# Substitutions in an antibody Fv against survivin

Target, archosaur survivin (baculoviral IAP repeat containing 5): MLLKELGSASKLLSDFKDMYEYENRLKTFTNWPFRENCKCTPENMAKAGFVHCPDENEPDVVKCFFCLIELEGWEPNDDPWNEHIKRYNCGFLALTKPFDDLTMEEYYMLEMTRLRTFLVSVNQIILI

Starting Fv: VH: QITLKESGPTLVKPTQTLTLTCTFSGFSLSSGLALTSWIRQPPGKALEWLASILFEDVKLYNPSLKSRLTVTKDTSKNQVVLTMTNMDPVDTATYYCARRDLLHLGYWGQGTLVTVSS VL: DIQMTQSPSSLSTSVGDRVTITCRASQDIRFKLAWYQQKPGKAPKLLIYDAAFLQSGVASRFSGSGSGTDFTFTISSLQPEDVATYFCQQNFTFEYTFGQGTKLEIK

Modelled complex:
Amino acid sequence: MLLKELGSASKLLSDFKDMYEYENRLKTFTNWPFRENCKCTPENMAKAGFVHCPDENEPDVVKCFFCLIELEGWEPNDDPWNEHIKRYNCGFLALTKPFDDLTMEEYYMLEMTRLRTFLVSVNQIILI
Amino acid sequence: QITLKESGPTLVKPTQTLTLTCTFSGFSLSSGLALTSWIRQPPGKALEWLASILFEDVKLYNPSLKSRLTVTKDTSKNQVVLTMTNMDPVDTATYYCARRDLLHLGYWGQGTLVTVSS
Amino acid sequence: DIQMTQSPSSLSTSVGDRVTITCRASQDIRFKLAWYQQKPGKAPKLLIYDAAFLQSGVASRFSGSGSGTDFTFTISSLQPEDVATYFCQQNFTFEYTFGQGTKLEIK
């Protein structure tokens, strides 16, 4: 049970590592329902750190690759950046320079934060 | 060693505009892992967050004070500036600048007491 | 906004005693809680971040635990230099809020 949850978190952690790249996040929105006459475009979703995680019953589920916040029920006038930042103090959104300009040490600090987030989210069990 | 220092007037009159400057040493404001916040503490009371400035001049303000606050940064001078308009005696407090390296406020200035009185 | 409620508001105890302070958030804040120490006339000093991790340079007698809405801060063996006010802070949102503080004194 705990090992299965840790295995699932490990896979998600690994799969989302590539999502630091804007283009990789953008590619997940191929079947995203809002494209024109809206603020919640694939481009704005990707800029806000989201990846598209649809299921059969909920075609507009997104998750932040970094902080794992999951949002759904999008409307055309929802601004992805604003919806994300007002709900959670995400380390990805709080960067003081472009991600591509980070040093390896800064990148390592981000990865450690992302790891803690994934581990806590798996079971609510405190690793401390 | 990373340090922050607040500077500005220690006495202002009611209705005046307060301008405080936070000067950083030992790191650059262009670091991707930091954001700067202004926080105040009235004598004997809890800390109150005022404003933060993030990457690309994204600015966040305490909703109850938003109309009175402006935060800016000057990366060439390694400074963050807070402006607060229409000061009142209830705004008497120690004003701190603080730096967050990712998700927690690990570096604080020593603070500057600002007294608002006639 | 997210309200942070500390207990107790003050505490008087002896050197060597175990000290426990609690903090409750008005909503689920995951692990996004920090603990600070503040001595009179000084800036707050970060002790614990993300509920349980010691900031660099902080003595190991300080610890934190909890998640969700209920958090605990512990000093395993009180030292004379630990006389201060201690308070929690949520950073679950960018609109930071702080607990009212717990004043710790030595008998």
């Amino acid at each position: 049970m705990l090992l299965k949850e840790l295995g699932s978190a490990s896979k998600l952690l690994s799969d989302f590592k590539d999502m630091y790249e804007y283009e990789n996040r953008l590619k997940t929105f191929t079947n995203w329902p809002f494209r024109e006459n809206c603020k919640c475009t694939p481009e704005n979703m990707a800029k806000a750190g989201f990846v598209h995680c649809p299921d059969e019953n909920e075609p507009d589920v997104v998750k932040c690759f970094f902080c794992l916040i999951e949002l759904e029920g999008w409307e055309p006038n929802d601004d992805p950046w604003n919806e994300h930042i007002k709900r959670y103090n995400c380390g990805f959104l709080a960067l003081t320079k472009p991600f591509d300009d980070l040093t390896m040490e800064e990148y390592y600090m981000l990865e450690m934060t992302r790891l803690r987030t994934f581990l806590v989210s798996v079971n609510q069990i405190i690793l401390i | 060693q990373i340090t922050l220092k607040e500077s500005g007037p220690t006495l202002v009159k009611p209705t005046q505009t307060l301008t405080l400057t936070c000067t950083f040493s030992g790191f650059s404001l262009s670091s991707g892992l930091a954001l700067t916040s202004w926080i105040r503490q009235p004598p004997g009371k809890a800390l109150e967050w005022l404003a933060s400035i993030l990457f690309e001049d994204v600015k966040l303000y305490n909703p109850s004070l938003k109309s009175r606050l402006t935060v800016t940064k000057d990366t060439s001078k390694n400074q963050v500036v807070l402006t607060m308009t229409n000061m009142d005696p209830v705004d008497t407090a120690t004003y701190y600048c603080a730096r967050r390296d990712l998700l927690h406020l690990g570096y604080w200035g020593q603070g500057t007491l600002v007294t608002v009185s006639s | 906004d997210i309200q942070m409620t500390q207990s107790p508001s003050s505490l008087s105890t002896s050197v060597g005693d175990r000290v426990t302070i609690t903090c409750r958030a008005s909503q689920d804040i995951r692990f996004k809680l920090a603990w600070y120490q503040q001595k009179p006339g000084k800036a707050p000093k970060l002790l614990i971040y993300d509920a349980a991790f010691l900031q660099s340079g902080v003595a190991s007698r300080f610890s934190g635990s909890g998640s969700g809405t209920d958090f605990t801060f512990t000093i395993s063996s009180l030292q004379p230099e630990d006389v201060a006010t201690y308070f929690c802070q949520q950073n679950f949102t960018f609109e930071y809020t702080f607990g009212q503080g717990t004043k710790l004194e030595i008998k």

The site includes a loop carrying Tyr88 and Asn89, flanked by helical Ile85 and Ala94, and a helix face running from Met109 to Val120. Binder residues are prefixed H: (heavy) or L: (light), target residues have no prefix, and numbering is sequential along each chain. All structures and outcomes here are computed predictions, and no binding has been measured.

## H:G32T and H:F55W

H:Gly32 in CDR-H1 shares a backbone hydrogen bond with Thr96. H:Phe55 in CDR-H2 shares one with Leu95 and lies along Leu95 to Pro98. The variant is predicted to be affinity-lowering and is dropped. The pose shifts, H:Thr32 meets Lys97, H:Trp55 moves to Trp81, and both bonds disappear. Either substitution could be responsible.

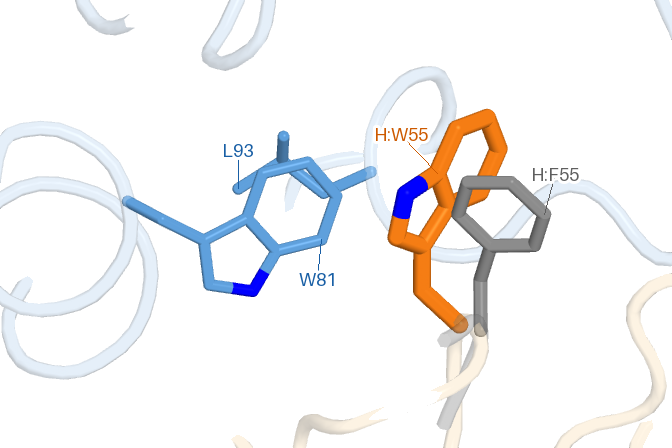
H:F55W near Trp81 and Leu93, with the old binder overlaid on the new pose (old side chain gray, new orange, target blue). Here and below, any dashes link polar atoms that lie close in one sampled model; the discussion ignores those that don't recur across predictions.

## H:L102W

H:Leu102 in CDR-H3 rests against Met109 and Thr113. Tryptophan here is expected to raise affinity and is carried forward. It keeps both contacts and adds Gly91 and Leu110, although H:Leu33 leaves Glu106 and Leu110. The broad indole probably helps by spanning loop and helix.

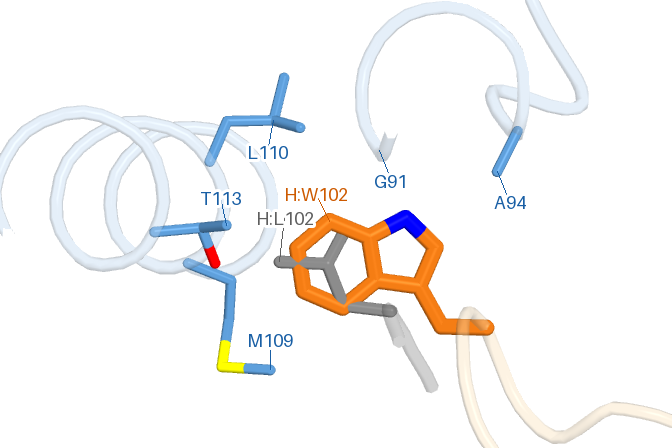
H:L102W with Gly91, Ala94, Met109, Leu110 and Thr113.

## H:L103Y

Neighbouring H:Leu103 contacts Gly91 in the best design so far. The modelled outcome of tyrosine is a loss of engagement, so leucine stays. The ring retains Gly91 and adds Thr113, while L:Arg30 loses a hydrogen bond to Tyr88. The local contacts do not explain the decline.

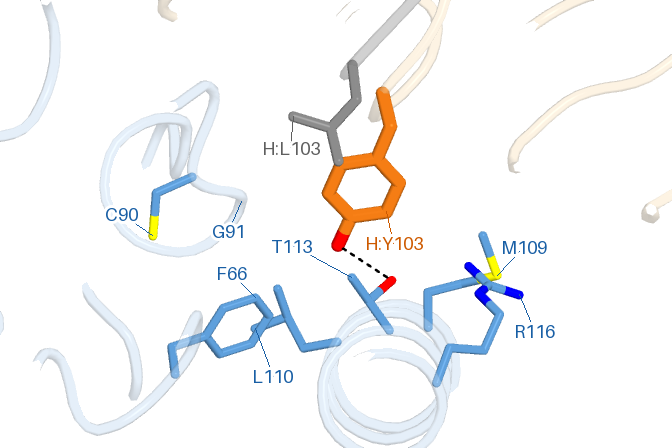
H:L103Y with surrounding residues including Gly91 and Thr113.

## H:W102Y and L:N91Y

H:Trp102 bridges Gly91 and the helix, while L:Asn91 in CDR-L3 has a backbone hydrogen bond with Asn89. The pair is predicted to be strongly affinity-lowering and is discarded. L:Tyr91 preserves that bond, but H:Tyr102 holds only Met109. Losing the bridge is a plausible cause, though neither substitution is isolated.

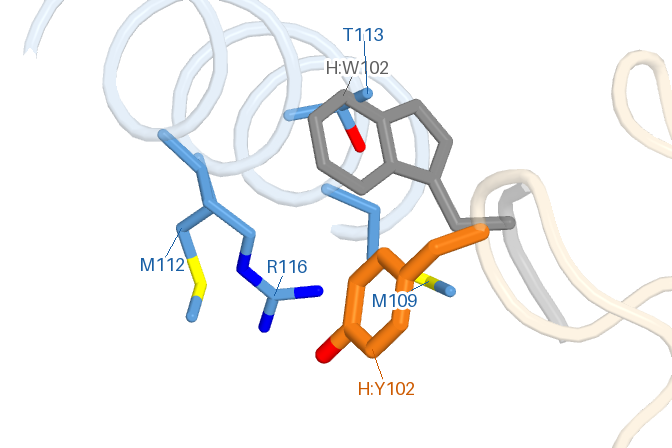
H:W102Y near Met109, Met112, Thr113 and Arg116, with the old binder overlaid on the new pose.

## H:L54T, L:F31D and L:A51V

H:Leu54 in CDR-H2 touches Ile85, L:Phe31 in CDR-L1 covers Arg116, Thr117 and Val120, and L:Ala51 in CDR-L2 has no lasting contact. These substitutions are expected to lower affinity and are not kept. H:Thr54 only grazes Ile85, L:Asp31 retains just Val120, and L:Val51 stays unengaged. Reduced nonpolar coverage is the likely cost.

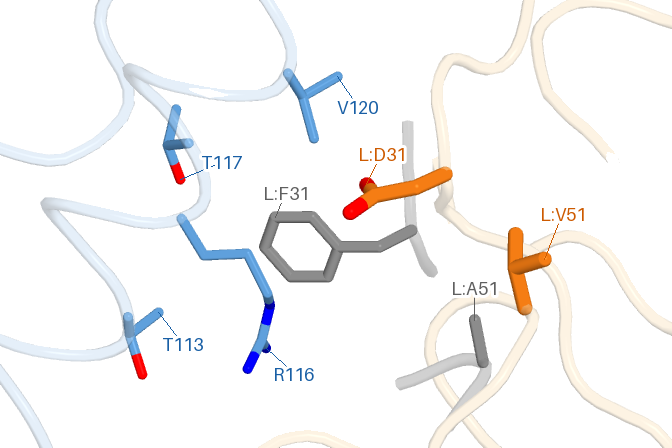
L:F31D and L:A51V with Thr113, Arg116, Thr117 and Val120.

## H:L103V, L:R30N and L:Y96F

H:Leu103 sits against Gly91, L:Arg30 in CDR-L1 hydrogen-bonds to Tyr88 and the Cys67 backbone, and L:Tyr96 in CDR-L3 brushes Asn89. The computed outcome is weaker engagement, and the variant is dropped. L:Phe96 still brushes Asn89, but H:Val103 merely skims Thr113 and Arg116, and L:Asn30 trades its bonds for a faint contact with Gln124. The shorter side chains may fail to reach their former partners.

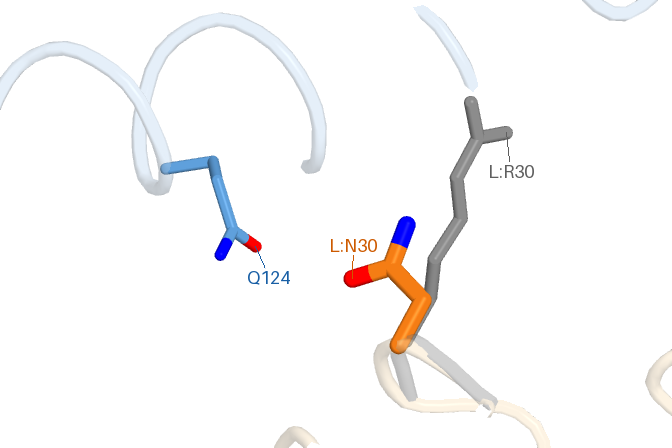
L:R30N near Gln124, with the old binder overlaid on the new pose.

## H:V58L

H:Val58 in CDR-H2 scarcely reaches Ile85. The variant is predicted to be affinity-enhancing and becomes the best design so far. Leucine settles against Ile85, its extra carbon apparently closing a hydrophobic gap. H:Trp102 also gains contact with Ala94 and a hydrogen bond to the Gly91 backbone.

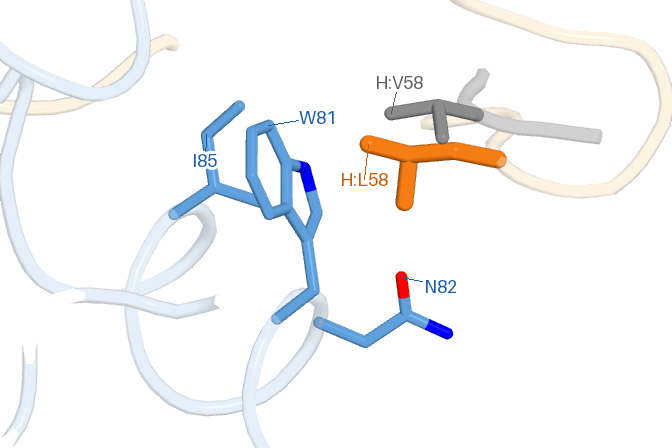
H:V58L with Trp81, Asn82 and Ile85.

## L:K32F

L:Lys32 in CDR-L1 lies against Tyr88 and hydrogen-bonds to the Asn89 backbone. Phenylalanine is expected to lower affinity sharply and is rejected. No reliable pose emerges, so the explanation is tentative: a rigid ring lacking a hydrogen-bond donor may fit this loop poorly.

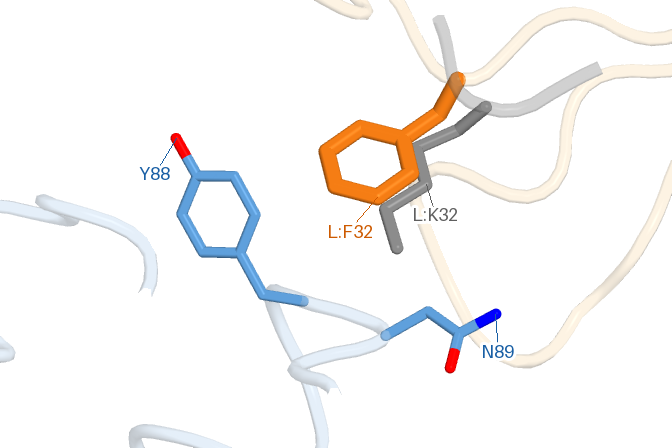
L:K32F with Tyr88 and Asn89.

## L:N91S

L:Asn91 engages Asn89 through a backbone hydrogen bond. The modelled outcome of serine is essentially no change, and asparagine stays. The bond persists, as it does with tyrosine, suggesting that it depends little on the side chain.

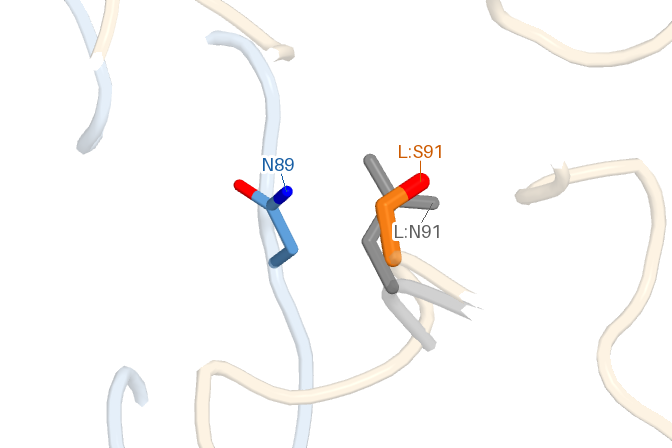
L:N91S with Asn89.

## H:W102E

H:Trp102 now bonds to Gly91 and contacts Ala94, Met109 and Leu110. The glutamate variant is predicted to be strongly affinity-lowering and is discarded. Only a marginal Met109 contact survives at this position, and backbone bonds from H:Leu103 to Asn89 and L:Asp50 to Arg116 vanish. A smaller, charged group probably cannot cover this largely nonpolar patch.

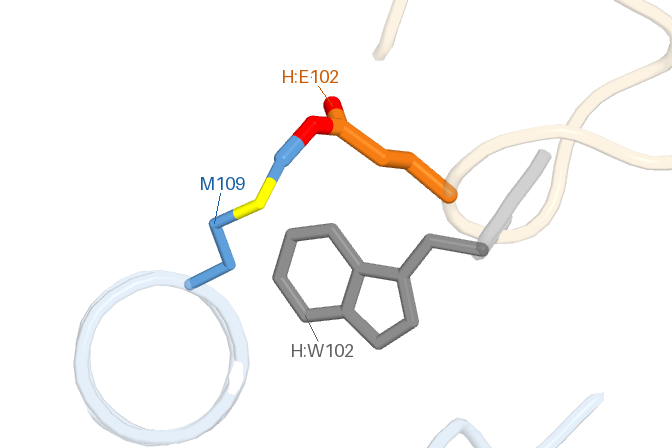
H:W102E near Met109, with the old binder overlaid on the new pose.

## H:R100Q, L:D50R and L:F92L

H:Arg100 in CDR-H3 touches Ala94, and L:Asp50 in CDR-L2 forms a salt bridge with Arg116. L:Phe92 in CDR-L3 leans on Tyr88 and shares a backbone bond with Asn89. The combination is expected to lower affinity greatly and is dropped. The binder cannot be placed with confidence. Repulsion between L:Arg50 and Arg116 is plausible, but the other substitutions may contribute.

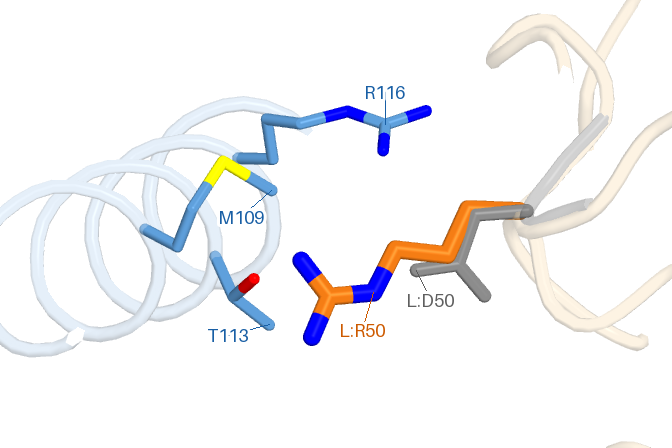
L:D50R near Met109, Thr113 and Arg116, with the variant overlaid on the earlier pose.

## H:W102F, L:F53L and L:F92I

H:Trp102 links Gly91 to the helix, L:Phe53 in CDR-L2 covers Met112 and Arg116, and L:Phe92 engages Tyr88 and Asn89. The computed outcome is a large loss of engagement, so none is kept. H:Phe102 touches Leu95 and Leu110 without bonding to Gly91, L:Leu53 loses Met112, and L:Ile92 keeps its partners. As with tyrosine and glutamate at H:102, the missing indole may matter, though its share here is unknown.

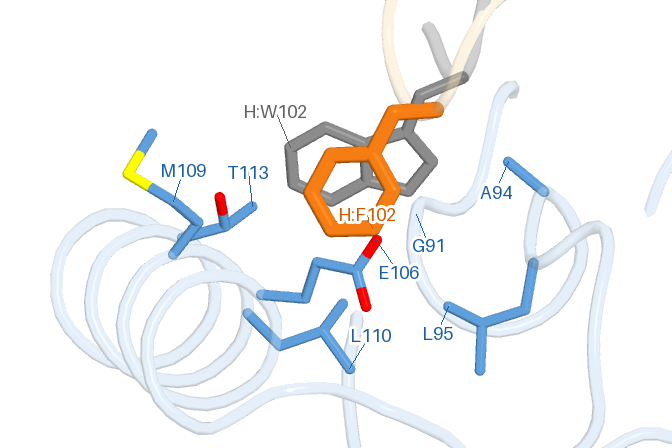
H:W102F with residues including Gly91, Leu95, Met109 and Leu110.

## H:G32E, H:L60F and L:F94Q

H:Gly32 and CDR-H2 residue H:Leu60 have no persistent contacts at this stage, while L:Phe94 in CDR-L3 touches Ile85 and Asn89. The variant is predicted to be affinity-enhancing and is carried forward. H:Phe60 reaches Ile85 and Lys86, L:Gln94 keeps both contacts and adds a hydrogen bond to the Ile85 backbone, and H:Glu32 remains free. Fuller engagement around Ile85 probably helps, but no single substitution can be credited.

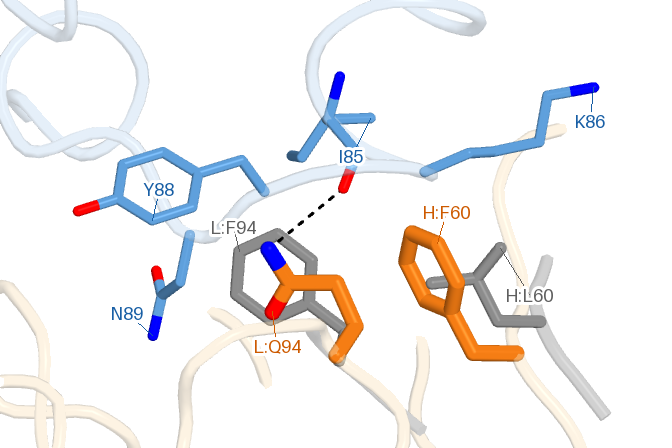
L:F94Q and H:L60F with Ile85, Lys86, Tyr88 and Asn89.

## H:L33G and L:K32N

H:Leu33 in CDR-H1 touches Thr96, and L:Lys32 engages Tyr88 and the Asn89 backbone. The pair is expected to raise affinity and is kept. H:Gly33 leaves the target, while L:Asn32 stays against Tyr88 and hydrogen-bonds to it as L:Arg30 stops doing so. L:Gln94 gains a bond to Asn89. A compact polar residue may suit this loop, although the glycine's effect cannot be separated.

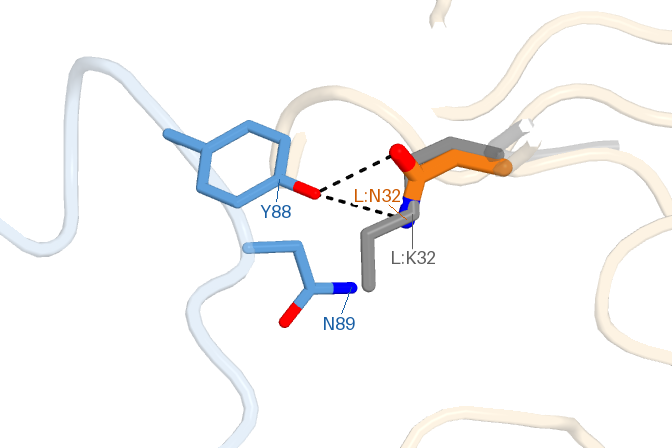
L:K32N with Tyr88 and Asn89.

## The resulting design and the target's preferences

The overall best design carries H:G32E, H:L33G, H:V58L, H:L60F, H:L102W, L:K32N and L:F94Q. It is predicted to bind far better than the starting Fv, with a confidently modelled interface.

Its sequence: VH: QITLKESGPTLVKPTQTLTLTCTFSGFSLSSEGALTSWIRQPPGKALEWLASILFEDLKFYNPSLKSRLTVTKDTSKNQVVLTMTNMDPVDTATYYCARRDWLHLGYWGQGTLVTVSS VL: DIQMTQSPSSLSTSVGDRVTITCRASQDIRFNLAWYQQKPGKAPKLLIYDAAFLQSGVASRFSGSGSGTDFTFTISSLQPEDVATYFCQQNFTQEYTFGQGTKLEIK

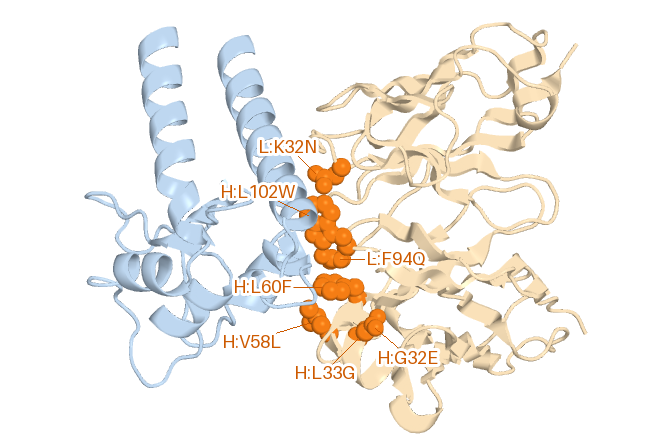
The whole complex, with the target pale blue, the binder pale orange and substituted side chains as orange spheres.

The predictions favor tryptophan at H:102, bridging Gly91 and the nonpolar patch of Ala94, Met109 and Leu110, and leucine at H:58 against Ile85. Single substitutions support both, and also favor leucine over tyrosine at H:103.

Less directly, they favor aromatic rings at H:60 by Lys86, at L:31 and L:53 along the helix, and at L:92 by Tyr88. They also favor hydrogen-bonding side chains at L:30, L:32 and L:94 around Tyr88 and Asn89, and aspartate at L:50 near Arg116.

The largest predicted losses accompany replacing H:Trp102, placing phenylalanine at L:32, or a combination that reverses the charge at L:50, so these are the changes to avoid.